Target, a DUF192 domain-containing protein from Pseudidiomarina: MKQGRFILYHNNHCLWNDVLVMESFPQRLLGMLHQSGIPRQRAYWFPRCSAIHSWGMRFAIDVVGLNKQQQIVAVHRNIQPGRVIHIPAAASVIECEAGYPLPLESWQGFNLQFIQKEVTYG

Starting design, a 66-residue minibinder: MYLPRLDDPDERLFASLMRARKRRYSAEHGIPIAEFTGADMSAVFLAAVDDFLVEPPREARRRARQ

The two are predicted to dock like this:
């Protein structure tokens, strides 16, 4: 499973230091179903995704949509279990703890950069 | 809700499990599928996940090769 961190490109501010990339269908399906919450530094990044659901989740989440350039195009806070969110402008989606303490909304339009941990070329 | 990638055999399997569980839930509760709430969908989804984890051997064999 690919892992890394997301930073704001312009100033290298780290938003999440422990990002899991949810690439396979079983990973996307099983996601956070058995968890009681998301640790502060953890986020789940869903590539090629413009909609999410919270069916079967046990806690609320904050959701960030990224376009193809990894610019923030949408922020949805405190999404309760049993919901569906469509983000037509998104090419990928990040899910993180509800009540994320940083001002994600004021960073709409800003570039995020994913920095992969470990093996860079194989 | 999602645009499933129907070229992925695991996504096709799960989509079929979801359809079966929606029909079963609808019949059991007397609720049209078009009227399912988020709670109805959560119940259906969790049941379909359980079905997926106990999938037919042919699908498990196919995924094991990936």

The site combined a target helix bearing Phe25, Pro26, Arg28, Leu29 and Leu30, strand residues including Phe46 and Ala51 through His53, and loop residues including Leu33, Arg48 and Trp55. The binder initially met it with two helices. All structures and binding effects here were computed, and none was measured.

## Arg5→Asn and Met41→Arg

Binder Arg5, in the N-terminal loop, grazed target Arg48, while Met41 in helix 2 rested on target Trp55. I'd call the pair a predicted loser for binding. No reliable pose emerged, so neither mutation could be singled out.

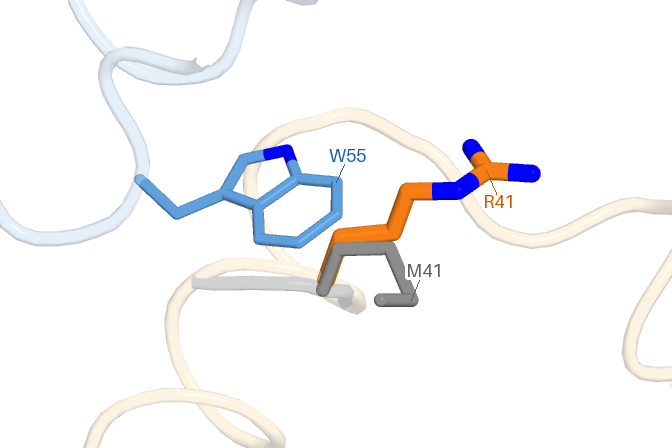
Met41→Arg beside target Trp55, with the old side chain gray, the new one orange and target residues blue. In every panel, a dashed line is a polar contact in that particular model; the text counts only contacts that most of the models share.

## Phe45→Met

Phe45 in binder helix 2 sat against target Leu29, Leu33, His53 and Trp55. Predicted affinity declined from the best design so far. The pose was too uncertain to read, but flexible methionine may have been a poor substitute for a broad, rigid ring.

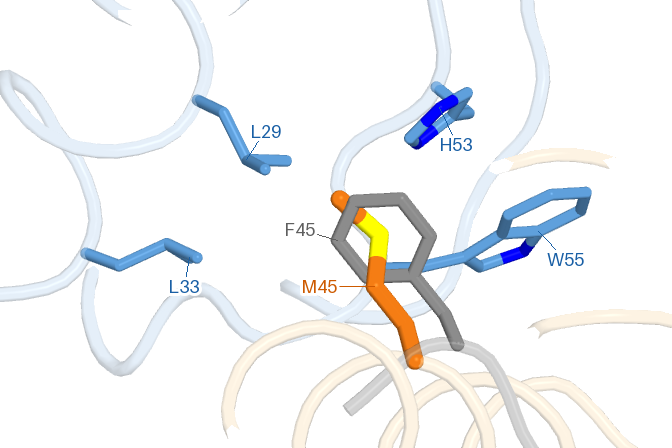
Phe45→Met with target Leu29, Leu33, His53 and Trp55.

## Met1→Pro and Pro56→Tyr

Binder Met1 brushed target Ala51, and Pro56 in helix 2 had no stable contact. According to the prediction, this mutant held the target better, and both mutations were kept. Pro1 made no lasting contact, but Tyr56 and binder Phe52 now met target Pro26. Aromatic rings pack well against proline, which may have helped, though neither mutation was tested alone.

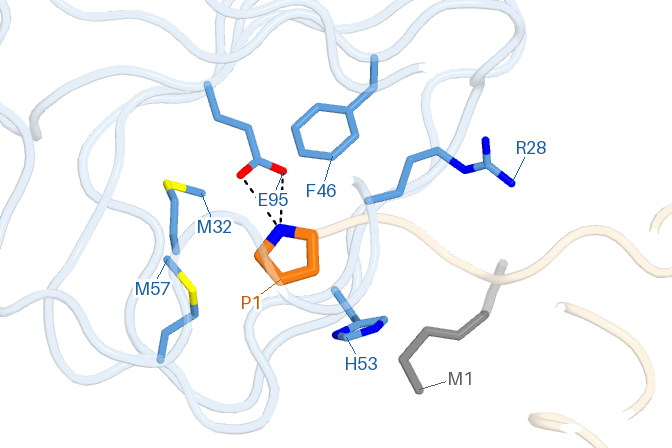
Met1→Pro, with the old binder overlaid on the new pose, near target Arg28, Met32, Phe46, His53, Met57 and Glu95.

## Leu3→Ile

Binder loop residue Leu3 had no persistent target contact. Per the model, isoleucine probably left affinity about unchanged, and Leu3 stayed. Ile3 did not engage either, so the different branching apparently mattered little here.

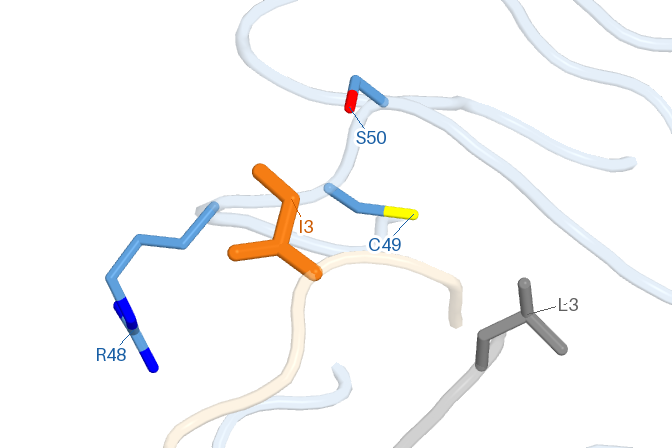
Leu3→Ile, with the old binder overlaid on the new pose, near target Arg48, Cys49 and Ser50.

## Pro1→Tyr and Phe45→Val

Binder Pro1 lacked a steady contact, whereas Phe45 touched target Leu29, Leu33, His53 and Trp55. I'd call this mutant a heavy loser for predicted binding. Tyr1 reached target Leu29 and His53 and made a backbone hydrogen bond to Glu95. However, Val45 retained only Trp55, and binder Ser42 lost its packing there. Valine was probably too small, although Tyr1 may share the blame.

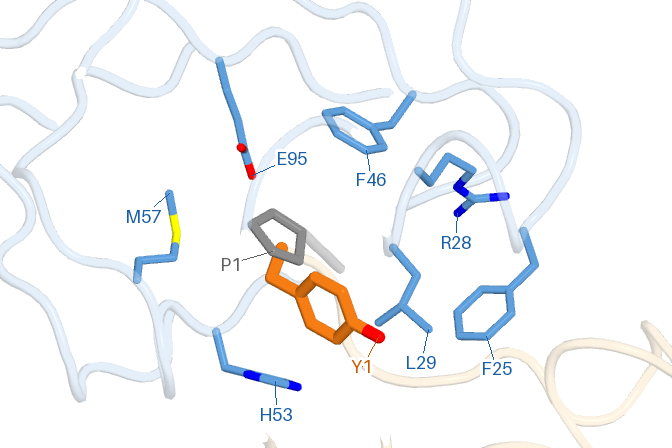
Pro1→Tyr with target Phe25, Arg28, Leu29, Phe46, His53, Met57 and Glu95.

## Phe14→Trp and Phe45→Leu

Phe14 in binder helix 1 covered target Phe25 and Leu29, and Phe45 occupied its usual patch. Computed affinity fell below that of the best design so far. Trp14 kept the same partners, while Leu45 held target Leu33 and Trp55 but missed Leu29 and His53. That suggested underfilling at 45, without clearing Trp14.

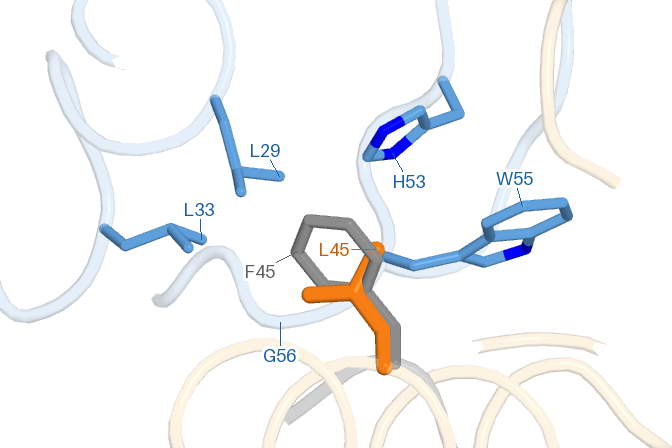
Phe45→Leu with target Leu29, Leu33, His53, Trp55 and Gly56.

## Arg5→Tyr and Glu11→Leu

Binder Arg5 lay near the like charge of target Arg48. Glu11 in helix 1 touched target Phe25 and formed a salt bridge with Arg28. The prediction made this mutant worse at holding the target. Tyr5 found no stable partner, and Leu11 kept only Phe25. Losing the salt bridge may have outweighed any relief from repulsion.

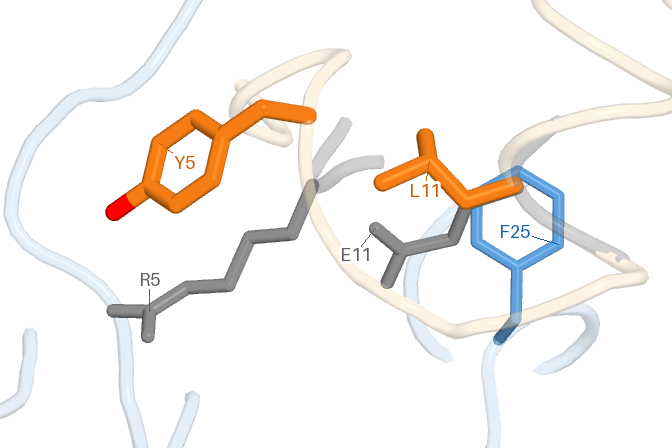
Arg5→Tyr and Glu11→Leu, with the old binder overlaid on the new pose, near target Phe25.

## Pro4→Trp

Pro4 in the binder loop made no consistent target contact. Per the model, tryptophan probably boosted affinity, and it was carried forward. Trp4 nestled against target Phe25 and Trp55. Its neighbors engaged too: Pro1 met target Met32, Tyr2 met target Phe25, and Leu3 formed a backbone hydrogen bond with target Ala51. The large indole likely anchored the whole loop.

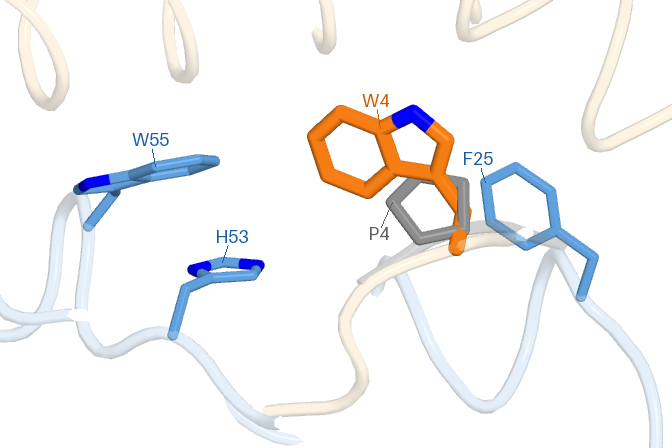
Pro4→Trp with target Phe25, His53 and Trp55.

## Tyr2→Asp

Binder Tyr2 now lay against target Phe25, Arg28, Phe46 and Cys49. I'd expect aspartate to be a loser for binding. Asp2 held none of these contacts. Binder Pro1 traded target Met32 and His53 for His86, and binder Glu11 regained its salt bridge to target Arg28. A short, charged side chain presumably could not fill this largely hydrophobic spot.

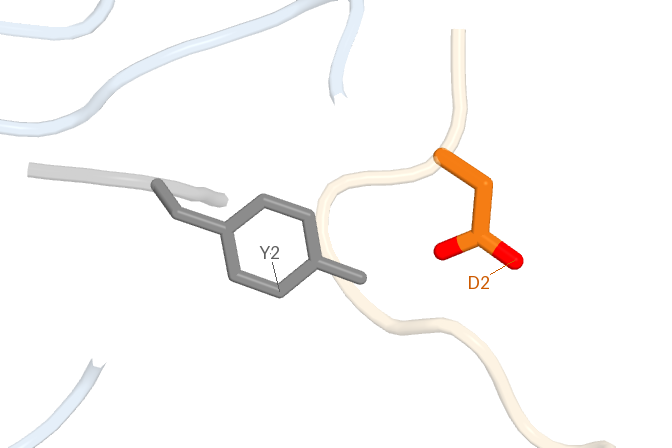
Tyr2→Asp, with the old binder overlaid on the new pose and no target residue close enough to draw.

## Leu3→Gln

Besides its backbone bond to target Ala51, binder Leu3 now touched Ala51, Ile52, His53 and Trp55. Modelled affinity dropped relative to the best design so far. Gln3 instead hydrogen-bonded to the backbone of target Ser50. Binder Tyr2 took over the Ala51 bond, and Pro1 left target Met32 and His53. The polar side chain seemed to shift the loop out of register.

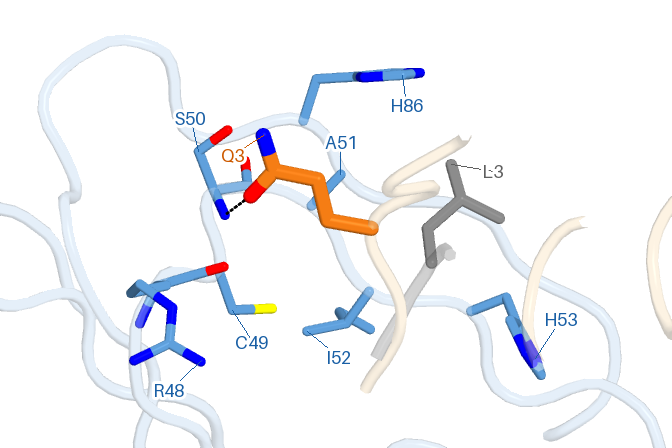
Leu3→Gln with target Arg48, Cys49, Ser50, Ala51, Ile52, His53 and His86.

## Arg5→Asn

Binder Arg5 leaned on target Arg48 despite their shared charge. According to the prediction, asparagine weakened the binder's hold. Asn5 made no lasting contact and binder Pro1 again left target Met32 and His53, though the Glu11 salt bridge returned. Arginine's long side chain may have offered packing worth more than the repulsion cost.

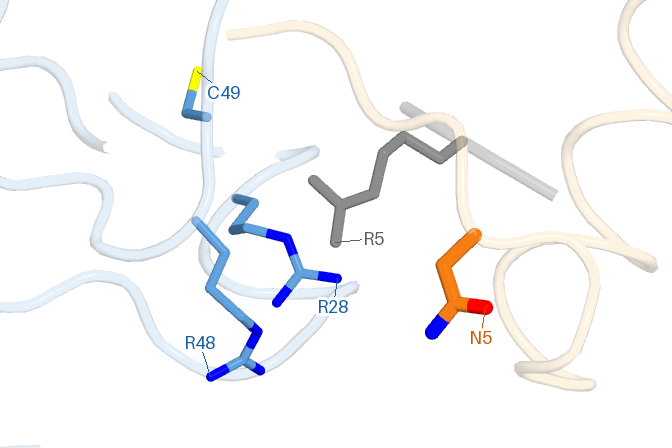
Arg5→Asn with target Arg28, Arg48 and Cys49.

## Asp8→Asn

Asp8 in the binder loop only skimmed target Phe25. Per the model, asparagine probably raised affinity, and it was retained. Asn8 had no steady contact, but binder Trp4 gained target His53 and binder Arg5 hydrogen-bonded to target Ser50. Removing the charge may have let the loop settle differently.

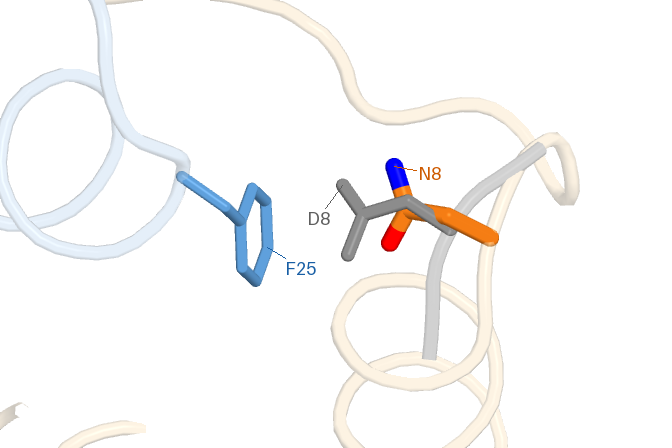
Asp8→Asn beside target Phe25.

## Leu6→Gly and Ala60→Arg

Neither Leu6 in the binder loop nor Ala60 in helix 2 engaged the target steadily. I'd call the pair a predicted winner, and both were kept. The new residues stayed unengaged. Binder Tyr2 gained a backbone hydrogen bond with target Arg28, and Phe45 picked up target Leu33. The previous mutant's new contacts disappeared, as did binder Leu53's contact with target Leu30. These shifts did not clearly explain the gain.

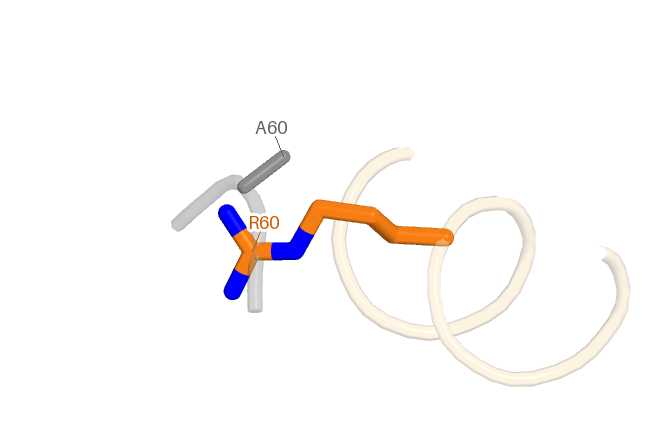
Ala60→Arg, with the old binder overlaid on the new pose and no target residue close enough to draw.

## Tyr2→Phe and Phe52→Lys

Binder Tyr2 still occupied its spot beside target Arg28 and Phe46, while Phe52 in helix 2 covered target Phe25, Pro26 and Leu29. Predicted affinity slipped below the best design so far. Phe2 gained target Leu29 but lost Cys49 and the Arg28 backbone bond, and Lys52 kept only Phe25. Binder Pro1, Trp4 and Tyr56 also shed contacts. Lysine probably suited that nonpolar surface poorly, but the missing hydroxyl could also have mattered.

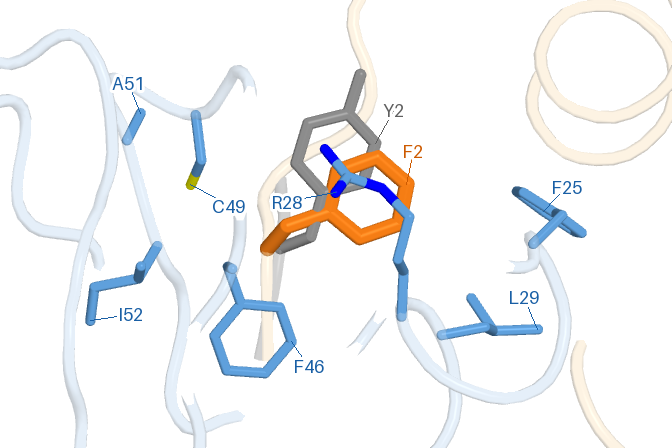
Tyr2→Phe with target Phe25, Arg28, Leu29, Phe46, Cys49, Ala51 and Ile52.

## Ser42→Leu and Phe45→Leu

Ser42 in binder helix 2 touched target Trp55 and hydrogen-bonded to the Gly56 backbone, close to Phe45's patch. According to the prediction, this mutant held the target far worse. Leu42 touched Gly56 without the hydrogen bond, Leu45 merely grazed the patch, and binder Leu46 and Val49 lost contacts. Extra bulk at 42 and less at 45 may together have unseated the helix.

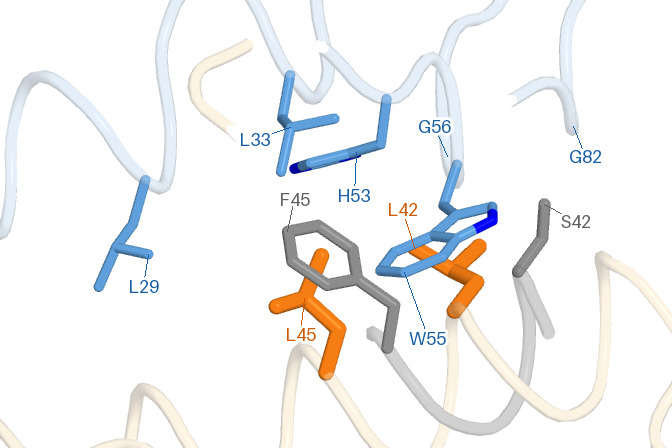
Ser42→Leu and Phe45→Leu with target Leu29, Leu33, His53, Trp55, Gly56 and Gly82.

## Trp4→Ile

Binder Trp4 bridged target Phe25 and Trp55. Per the model, isoleucine probably lowered affinity sharply. Ile4 reached only Phe25, and binder Phe52 lost target Pro26. Hydrophobicity alone seemed insufficient without the indole's span.

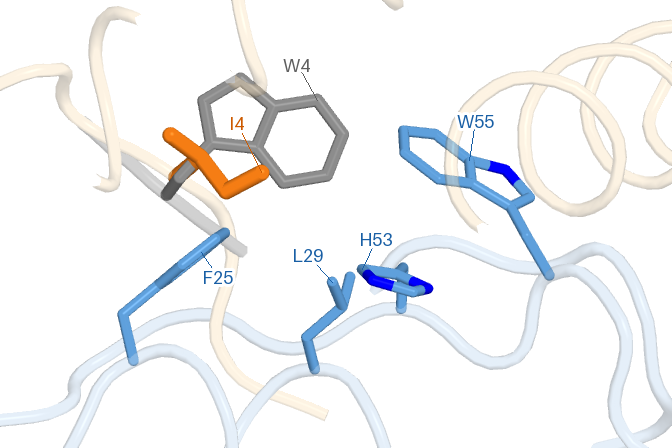
Trp4→Ile with target Phe25, Leu29, His53 and Trp55.

## What this target wants

The best design carried Met1→Pro, Pro4→Trp, Leu6→Gly, Asp8→Asn, Pro56→Tyr and Ala60→Arg. It was predicted to bind far better than the start, with a confidently modelled interface.

Final design: PYLWRGDNPDERLFASLMRARKRRYSAEHGIPIAEFTGADMSAVFLAAVDDFLVEYPRERRRRARQ

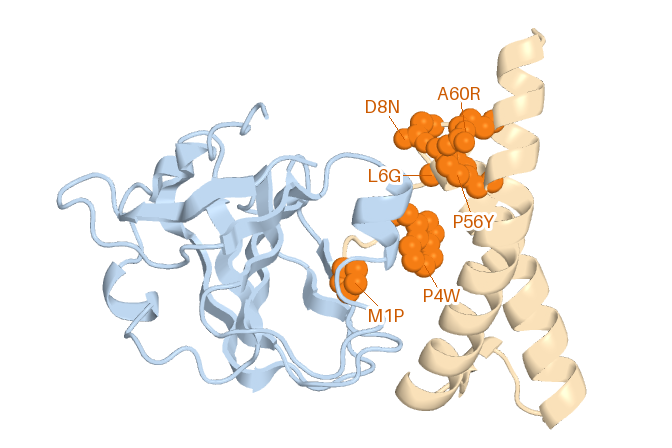
The final complex, with the target pale blue, the binder pale orange and side chains that differ from the start as orange spheres.

The predictions favored an anchored N-terminal loop alongside the binder's helices. Binder Trp4 spanned target Phe25 and Trp55, Tyr2 supplied an aromatic ring near target Phe46, and nonpolar Leu3 lay along the target strand. Backbone hydrogen bonds from binder positions 1 to 3 secured this segment. Arginine was preferred to asparagine at binder position 5, and asparagine to aspartate at 8.

On helix 2, the predictions favored Phe45, since every mutant replacing it fared worse. Small, hydrogen-bonding Ser42 and aromatic Phe52 and Tyr56 near target Pro26 also looked useful, although they were only changed in pairs. Phe14 and Glu11 in helix 1 contacted target Phe25, with similarly indirect support. The changes to avoid were shrinking the aromatics at binder positions 4 and 45, and putting short charged or polar side chains into the hydrophobic contacts at 2 and 3.